The target is a DUF3090 family protein from Propionibacteriaceae.

Target sequence: MELIHRYAFPDRFVSGAVGAPERRVFFVQTRQGSRMTNVVCERQQIRVLAEHISRVLAELEQMDRIFSEAETGRPRPLDVEPLDVPLDEDFRAGTMIITWLPETASLKIELFAPGVYRKMTEPDTLGDDDKVLQVVITLDQARDFIARTGRLLGTHNPSCPFCGQPIWPTGHFCPRSNGYRKPLIDFTE

Starting minibinder sequence: MAKVVGFHAIYIDDLNIFFRYYDNGEIEVIITGDDGKEYKKIFTKEELEKLEKNFKEVIKKIFR

This is the structural model for those sequences.
């Protein structure tokens, strides 16, 4: 049994959901070849994860550490495929941490089972159920994740016409339109 | 003007905490509430270490 599910630049890193709208179960799924980790998340956890990734990317673009998606000149196909099967829960997410890794220009995403993050300071308290996902993703994978999550969470999260990122109801930090801004576009369009 | 050199975004116990690290050694801590309002403060490393110590002492008294 593996406590830490580690992936570096996996084949797939996606959000998804199954079930009826009133009983929908959300997942963060990571796959490399036949190896796969399925982390069950609440709707709020998925949203916060995508919002934090979006914020980190926007800050990096404003600092000229990365090129915007629009500056690459190529549209990237959105992953619209269902979650891979089998869809067995490996653990349920608690604490989530995003770290910028400047040396490889990548993001480390860490999802901890509930209570595990606190136990990391006292490692002799870790048990068999204390699971962690650690995945390093490219900036393209990060952009794909937030685009997919925007579609997953709502039909009224339009894409920003300047940068292509989802516009959350609380707004977004747009790297192409003079930094931080409230939405320019009415969500009812 | 100080330059940003790093970030951590942490979601723990329903708290949204964003750390922004500056090249002058200062750390900006940003806590976002459920209503989307942000509380921000810039600390030196020494100030954060002192805050951690004092907070642990307060917690011990509250939960004794």
């Amino acid at each position: 049994m593996e406590l830490i599910h580690r992936y570096a630049f996996p084949d797939r890193f996606v959000s998804g959901a199954v079930g009826a709208p009133e009983r929908r179960v959300f997942f963060v799924q990571t796959r490399q070849g036949s190896r796969m980790t399925n982390v069950v998340c609440e709707r709020q956890q998925i949203r916060v994860l995508a919002e934090h990734i979006s914020r980190v990317l926007a800050e990096l673009e404003q600092m000229d550490r990365i090129f915007s998606e629009a500056e690459t000149g190529r549209p990237r196909p959105l992953d619209v495929e269902p979650l891979d099967v089998p869809l067995d829960e490996d653990f349920r997410a608690g604490t989530m941490i995003i770290t910028w890794l400047p040396e490889t220009a990548s993001l480390k995403i860490e999802l901890f089972a509930p209570g595990v993050y606190r136990k990391m300071t006292e490692p002799d308290t870790l048990g068999d159920d204390d699971k962690v996902l650690q995945v390093v993703i490219t900036l393209d994978q990060a952009r794909d994740f937030i685009a997919r999550t925007g579609r997953l969470l709502g039909t009224h999260n339009p894409s920003c016409p300047f940068c292509g990122q989802p516009i959350w109801p609380t707004g977004h930090f747009c790297p192409r339109s003079n930094g931080y801004r409230k939405p320019l576009i009415d969500f009812t369009e | 003007m100080a330059k940003v050199v790093g970030f951590h975004a942490i979601y723990i116990d329903d708290l949204n905490i964003f750390f922004r690290y500056y090249d002058n050694g200062e750390i900006e801590v940003i806590i976002t509430g459920d209503d989307g309002k942000e509380y921000k403060k810039i600390f030196t490393k020494e100030e954060l270490e002192k805050l951690e110590k004092n907070f642990k002492e307060v917690i011990k008294k509250i939960f004794r």

All structures and effects described here come from computational prediction, and none has been measured.

## Design 1: Y11F

The Y11F variant of the binder is predicted to lose affinity. In the starting design, which is the current lead, Tyr11 sits in the binder's first strand, lies against the target's Gln45, Val48 and Met96, and forms a backbone hydrogen bond with Met96. Phenylalanine keeps the ring but lacks the hydroxyl, so that polar tip may matter. The variant cannot be placed reliably on the target, leaving its contacts unknown.

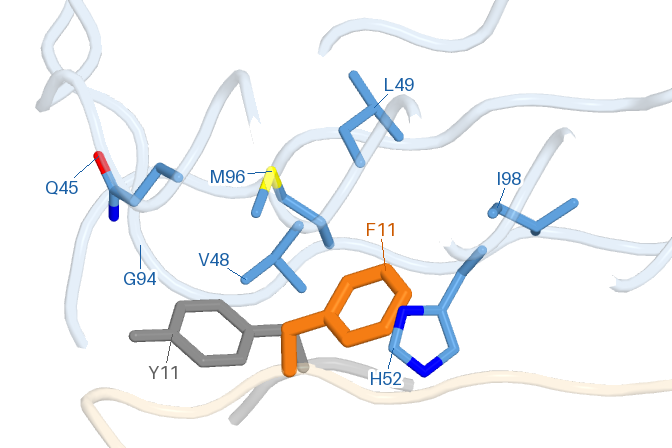
Y11F beside the target's Gln45, Val48 and Met96, with the old side chain in gray, the new one in orange and target residues in blue. Each close-up shows one of several predicted models, with close polar atoms joined by dashes; the text follows the consensus of the predictions, so the two can differ.

## Design 2: N16Q

It seems from the prediction that the N16Q variant binds less strongly than the current lead. Asn16, in the binder's second strand, rests against His52 on a target helix. Glutamine offers the same amide on a longer arm, and the modelled complex becomes uncertain. The shorter reach may suit this spot better.

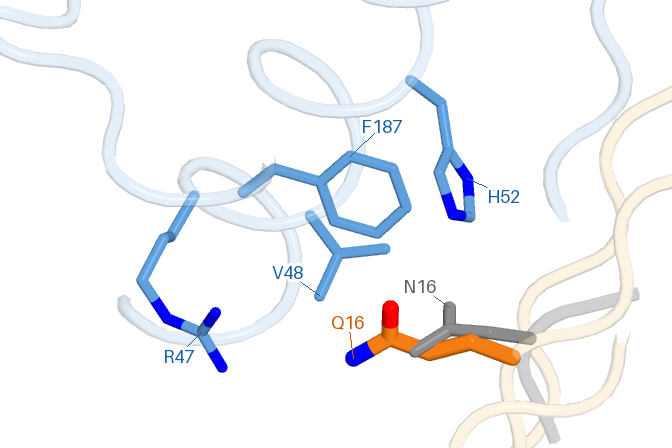
N16Q with the target's Val48 and His52.

## Design 3: D13K

D13K probably impairs binding, according to the model. The binder's loop residue Asp13 forms a salt bridge with the target's Arg118. Lysine reverses the charge and finds no lasting partner, and the binder shifts on the target. Trading an attraction for a possible repulsion is a likely cause.

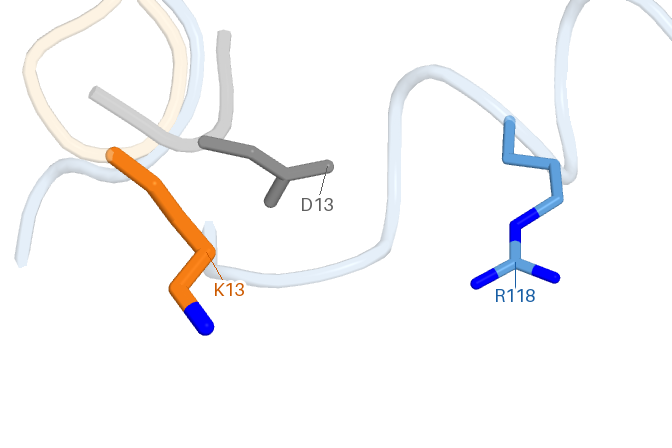
D13K with the target's Arg118.

## Design 4: R20G

The R20G variant is predicted to lose a great deal of affinity. Arg20, in the binder's second strand, forms a salt bridge with the target's Glu59, though it also lies near the like charge of the target's Arg55. Glycine removes both interactions, and no dependable arrangement emerges. The bridge may outweigh the repulsion, and flexible glycine may also weaken the strand.

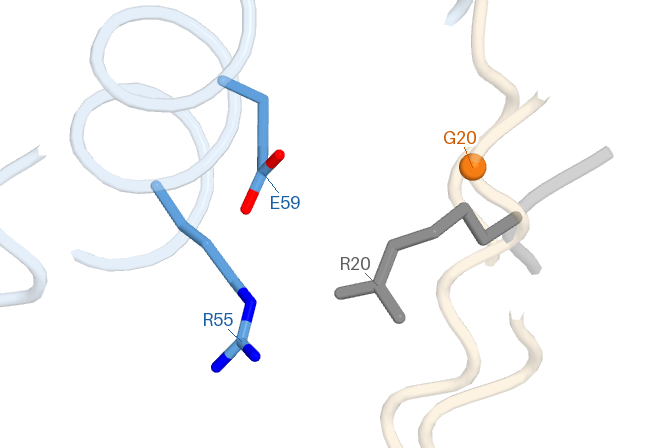
R20G with the target's Arg55 and Glu59.

## Design 5: A9R

The A9R variant appears to bind far less strongly than the current lead in the model. Ala9, in the binder's first strand, fits against the target's His52 and Ile98 while its backbone hydrogen-bonds to Ile98. With arginine there is no convincing complex. A long, charged side chain plausibly cannot fit where a methyl group sits between closely paired chains.

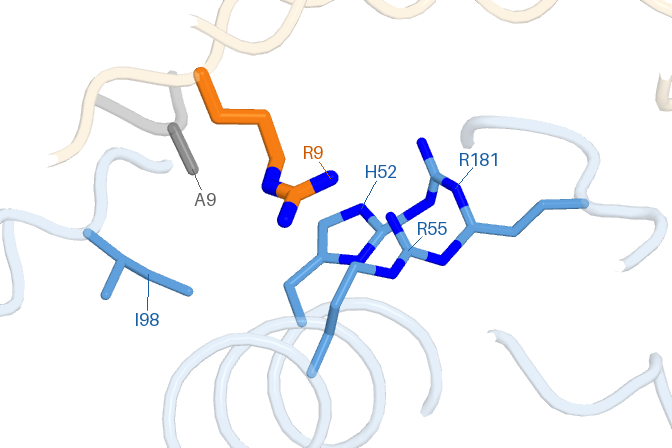
A9R with the target's His52, Arg55 and Ile98.

## Design 6: I12T, N16Y and F18M

Together, I12T, N16Y and F18M probably impair binding severely, as modelled. In the current lead, Ile12 touches the target's Thr95 and Tyr117, Asn16 meets its His52, and Phe18 covers its Arg55 and Val56. The changes make the first site smaller and more polar, enlarge the second and remove the ring from the third. The binder's placement becomes unreliable, and no single change can be blamed.

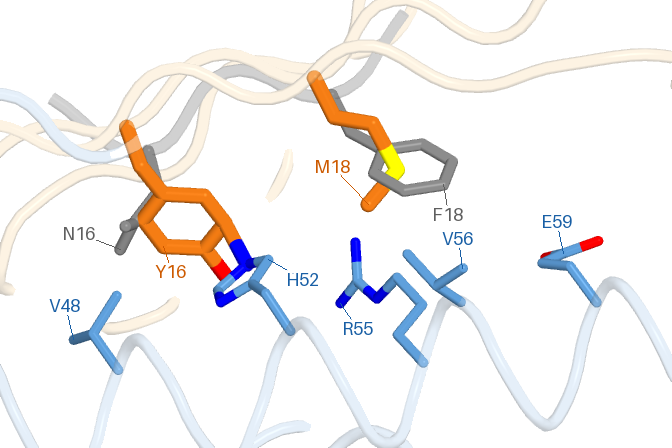
N16Y and F18M with the target's Val48, His52, Arg55 and Val56.

## Design 7: Y11F, D13I and E38V

The variant carrying Y11F, D13I and E38V is expected to lose much of its affinity. Besides removing the hydroxyl of the binder's Tyr11, it replaces the acids that pair with target arginines: Asp13 with Arg118, and Glu38, in the fourth strand, with Arg55. Hydrophobic side chains cannot form those salt bridges. That may explain a larger drop than with Y11F alone, although the predicted structure is too uncertain to show it.

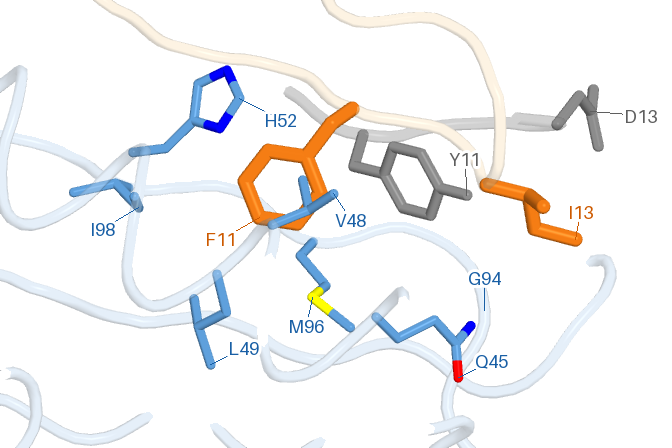
Y11F and D13I with the target's Gln45, Val48 and Met96.

## Design 8: F18Q

The prediction suggests that the F18Q variant binds much more weakly than the current lead. The binder's Phe18 lays a broad, nonpolar face against Arg55 and Val56 on the target helix. Glutamine is narrower and polar, and the variant has no well-defined position on the target. This patch likely needs the hydrophobic cover that the ring provides.

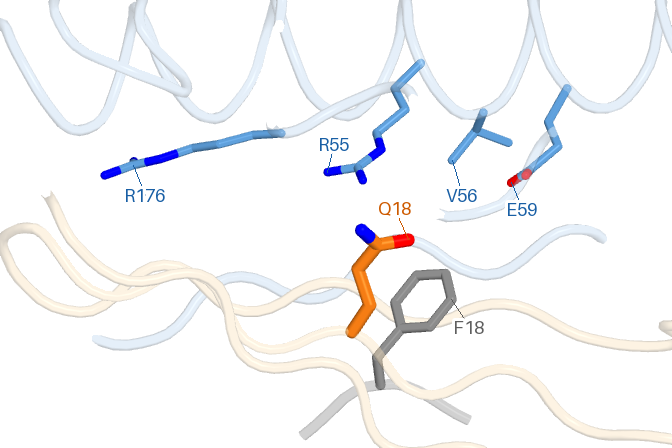
F18Q with the target's Arg55, Val56 and Glu59.

## Design 9: V5T, I10V and Y11W

The combination of V5T, I10V and Y11W probably weakens binding in the model. All lie in the binder's first strand, where Val5 has no regular target contact, Ile10 leans on the target's Ile97, and Tyr11 lies by its Gln45, Val48 and Met96. Valine could leave a gap at position 10 and tryptophan could crowd position 11, but without a trustworthy complex their effects cannot be separated.

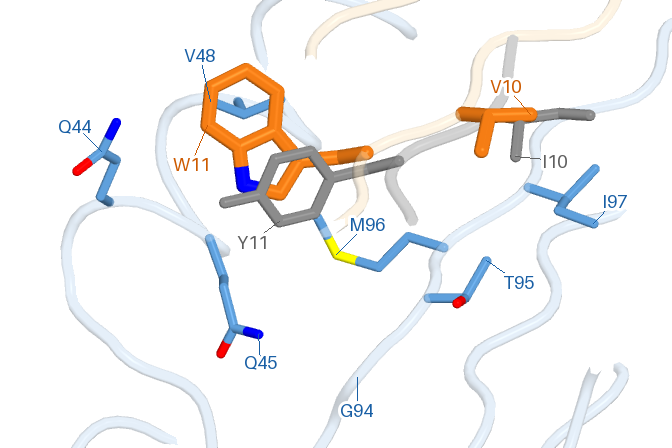
Y11W and I10V with the target's Gln45, Val48, Met96 and Ile97.

## Design 10: N16I

The N16I variant is computed to lose affinity. Isoleucine puts a branched hydrocarbon where the binder's Asn16 meets the target's His52, and the docking becomes doubtful. Along with the glutamine result, this suggests that the site prefers a side chain that is both compact and polar.

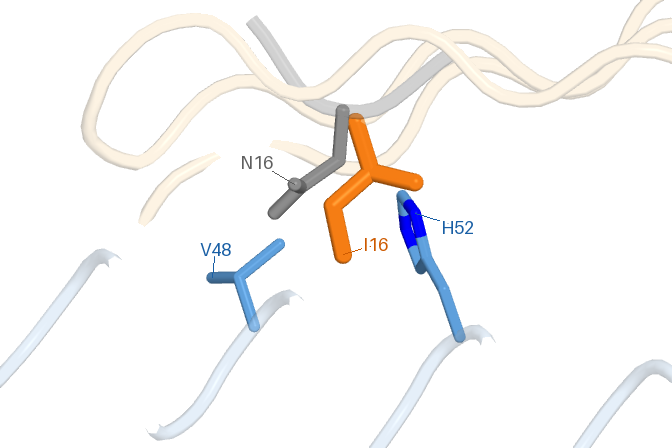
N16I, with the variant laid onto the earlier design's pose, beside the target's Val48 and His52.

## Design 11: H8F

It seems that the H8F variant has weaker predicted binding than the current lead. His8, in the binder's first strand, lies against the target's Thr99. Phenylalanine is larger and has no polar atoms to offer a threonine hydroxyl. That mismatch is a reasonable guess, since the model settles on no clear binding arrangement.

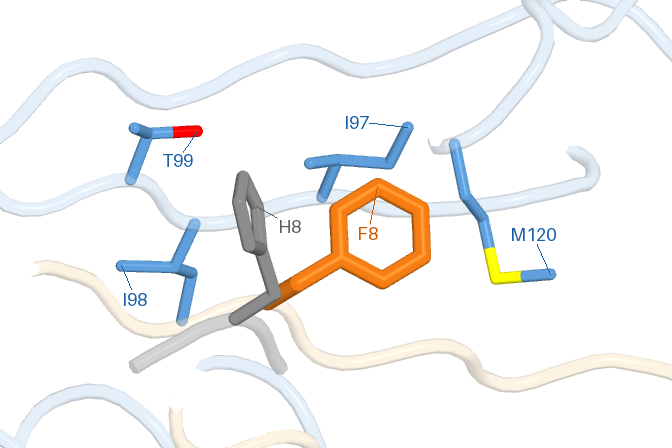
H8F with the target's Ile97, Thr99 and Met120.

## Design 12: I10F

I10F probably reduces the predicted binding strength. The binder's Ile10 makes an aliphatic contact with Ile97 on the target strand. Phenylalanine is also hydrophobic, yet the complex becomes uncertain. A wide, rigid ring may be the wrong shape for this space.

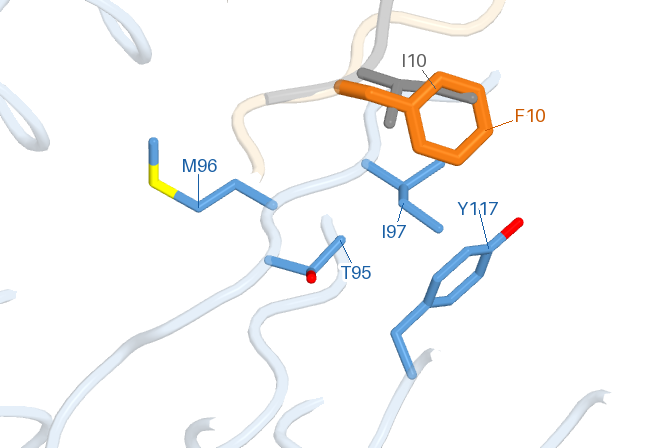
I10F with the target's Thr95, Ile97 and Tyr117.

## Design 13: F7L

The F7L variant is predicted to gain affinity. Phe7, in the binder's first strand, touches the target's Glu59 and Leu60. Leucine keeps Leu60, gives up Glu59, and gains both side-chain packing and a backbone hydrogen bond with the target's Trp100. The binder's Phe18 now reaches Glu59 as well. The smaller side chain apparently lets the strands pair over a longer stretch. F7L is carried forward in the new lead.

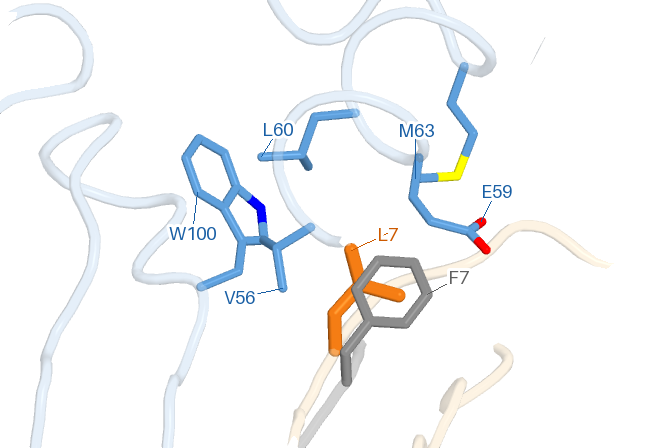
F7L with the target's Glu59, Leu60 and Trp100.

## Design 14: H8D, A9M and F18L

With H8D, A9M and F18L, the binder seems to hold the target far less strongly than the current lead in the prediction. In that lead, His8 hydrogen-bonds to the target's Thr99, Ala9 fits against its His52 and Ile98, and Phe18 spans its Arg55, Val56 and Glu59. The variant yields no reliable structure. Crowding by methionine and reduced cover from leucine would echo earlier results at positions 9 and 18, but no change is isolated here.

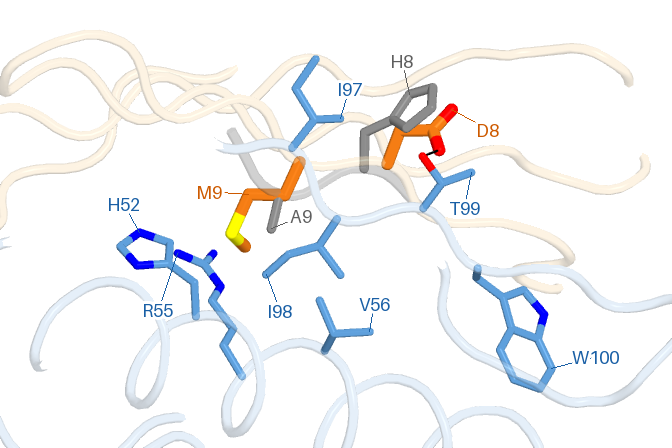
A9M and H8D with the target's His52, Ile98 and Thr99.

## Design 15: V4M, E38K and K40L

V4M, E38K and K40L together probably cause a large fall in modelled binding. The binder's loop residue Val4 touches the target's Met63 and makes a backbone hydrogen bond to its Arg65, while Lys40 has no stable target contact. E38K turns the salt-bridge partner of the target's Arg55 into a like charge. That reversal is a plausible contributor, though the other changes and the unresolved complex prevent a firm conclusion.

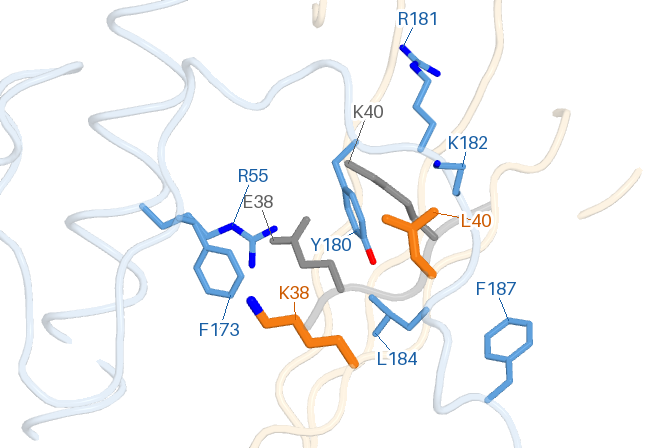
E38K and K40L with the target's Arg55, Tyr180 and Arg181.

## Design 16: L7I, I10Y and D35T

The variant with L7I, I10Y and D35T is predicted to lose affinity heavily, and its position on the target is unclear. Isoleucine branches closer to the backbone than Leu7, which could disturb the fit with the target's Leu60 and Trp100. Tyrosine brings a ring toward the target's Ile97, as I10F does. The binder's loop residue Asp35 has no persistent target contact. Each change's share of the loss is unknown.

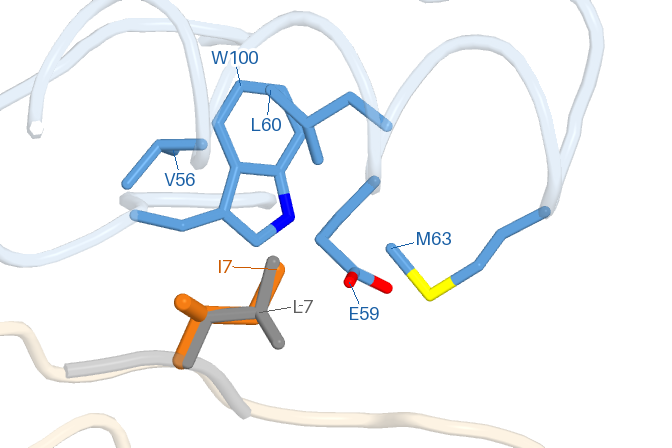
L7I with the target's Val56, Leu60 and Trp100.

## Design 17: H8D, I10L and L48F

It seems that the variant with H8D, I10L and L48F binds more strongly than the current lead, as computed. Asp8 keeps the packing and hydrogen bond with the target's Thr99 and also reaches its Met120. Leu10 preserves the contact with the target's Ile97. In the binder's helix, Leu48 has no consistent target contact, whereas Phe48 lies against the target's Met120 and Thr121.

Elsewhere, the binder's Phe19 meets the target's Met120, its Glu52 meets Lys119, and its Tyr11 hydrogen-bonds to Gln44, while its Ile12 loses touch with Tyr117. Fuller engagement of the target loop around Met120 may explain the gain, but the credit belongs to the set. All three changes pass into the new lead.

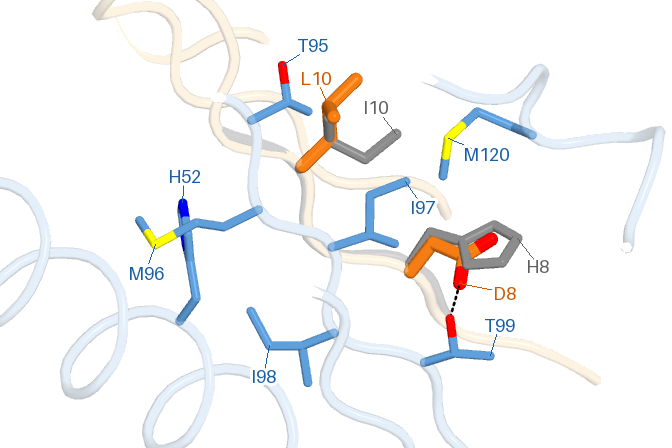
H8D and I10L with the target's Ile97, Thr99 and Met120.

## Design 18: Y39R, E52D and K53Q

Y39R, E52D and K53Q probably make little difference to predicted binding. Neither tyrosine nor arginine at binder position 39 keeps contact with the target. Like Glu52, the shorter Asp52 lies against the target's Lys119 and Met120 and hydrogen-bonds to the Met120 backbone and to Thr121. It adds packing on Thr121 and a bond to that residue's backbone. The binder's Gln53 only grazes Lys119, and its Glu49 now touches Thr121. These extra contacts bring no clear benefit, so the current lead stays.

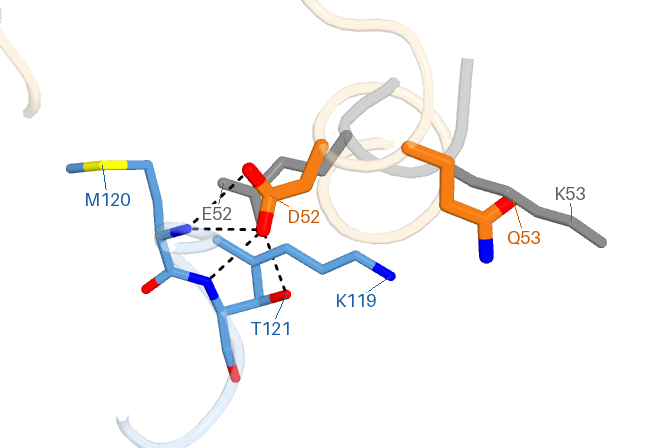
E52D and K53Q, with the old binder laid onto the new pose, beside the target's Lys119, Met120 and Thr121.

## What the predictions favor

The best design overall is design 17, which carries F7L, H8D, I10L and L48F. It has a confidently modelled interface and is predicted to bind far more strongly than the starting design.

Final sequence: MAKVVGLDALYIDDLNIFFRYYDNGEIEVIITGDDGKEYKKIFTKEEFEKLEKNFKEVIKKIFR

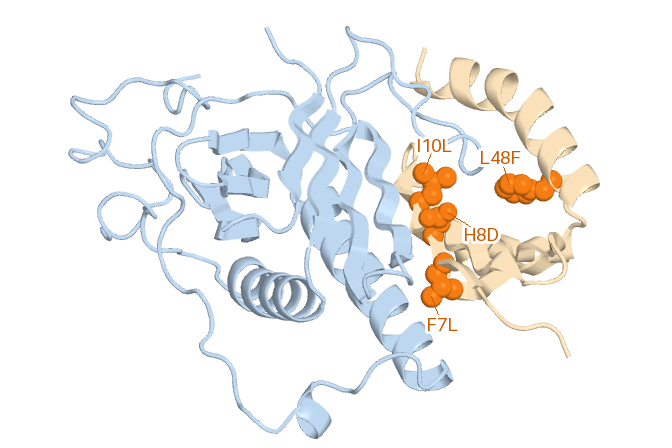
The final complex, with the target in pale blue, the binder in pale orange and the side chains that differ from the start as orange spheres.

The predictions favor a binder strand whose backbone pairs with the target's Met96, Ile98 and Trp100, through binder positions 11, 9 and 7. Along it, they favor leucine at 7, a polar partner for the target's Thr99 at 8, a small residue at 9, leucine or isoleucine at 10, and tyrosine at 11, whose hydroxyl can plausibly serve the target's Gln44.

Facing the target helix, they favor binder Asn16 at His52, Phe18 over Arg55 and Val56, and the complementary charges of Arg20 for Glu59 and Glu38 for Arg55. At the target's Met120 loop, the best design offers Phe19 and Phe48 for packing and an acid at 52 for hydrogen bonds, although these are not tested singly.

The predictions argue against phenylalanine at binder positions 7, 8, 10 and 11, bulk at 9, lysine at 13, a longer or hydrophobic residue at 16, and loss of the ring at 18 or the arginine at 20. With less certainty, they also discourage giving up the acid at 38.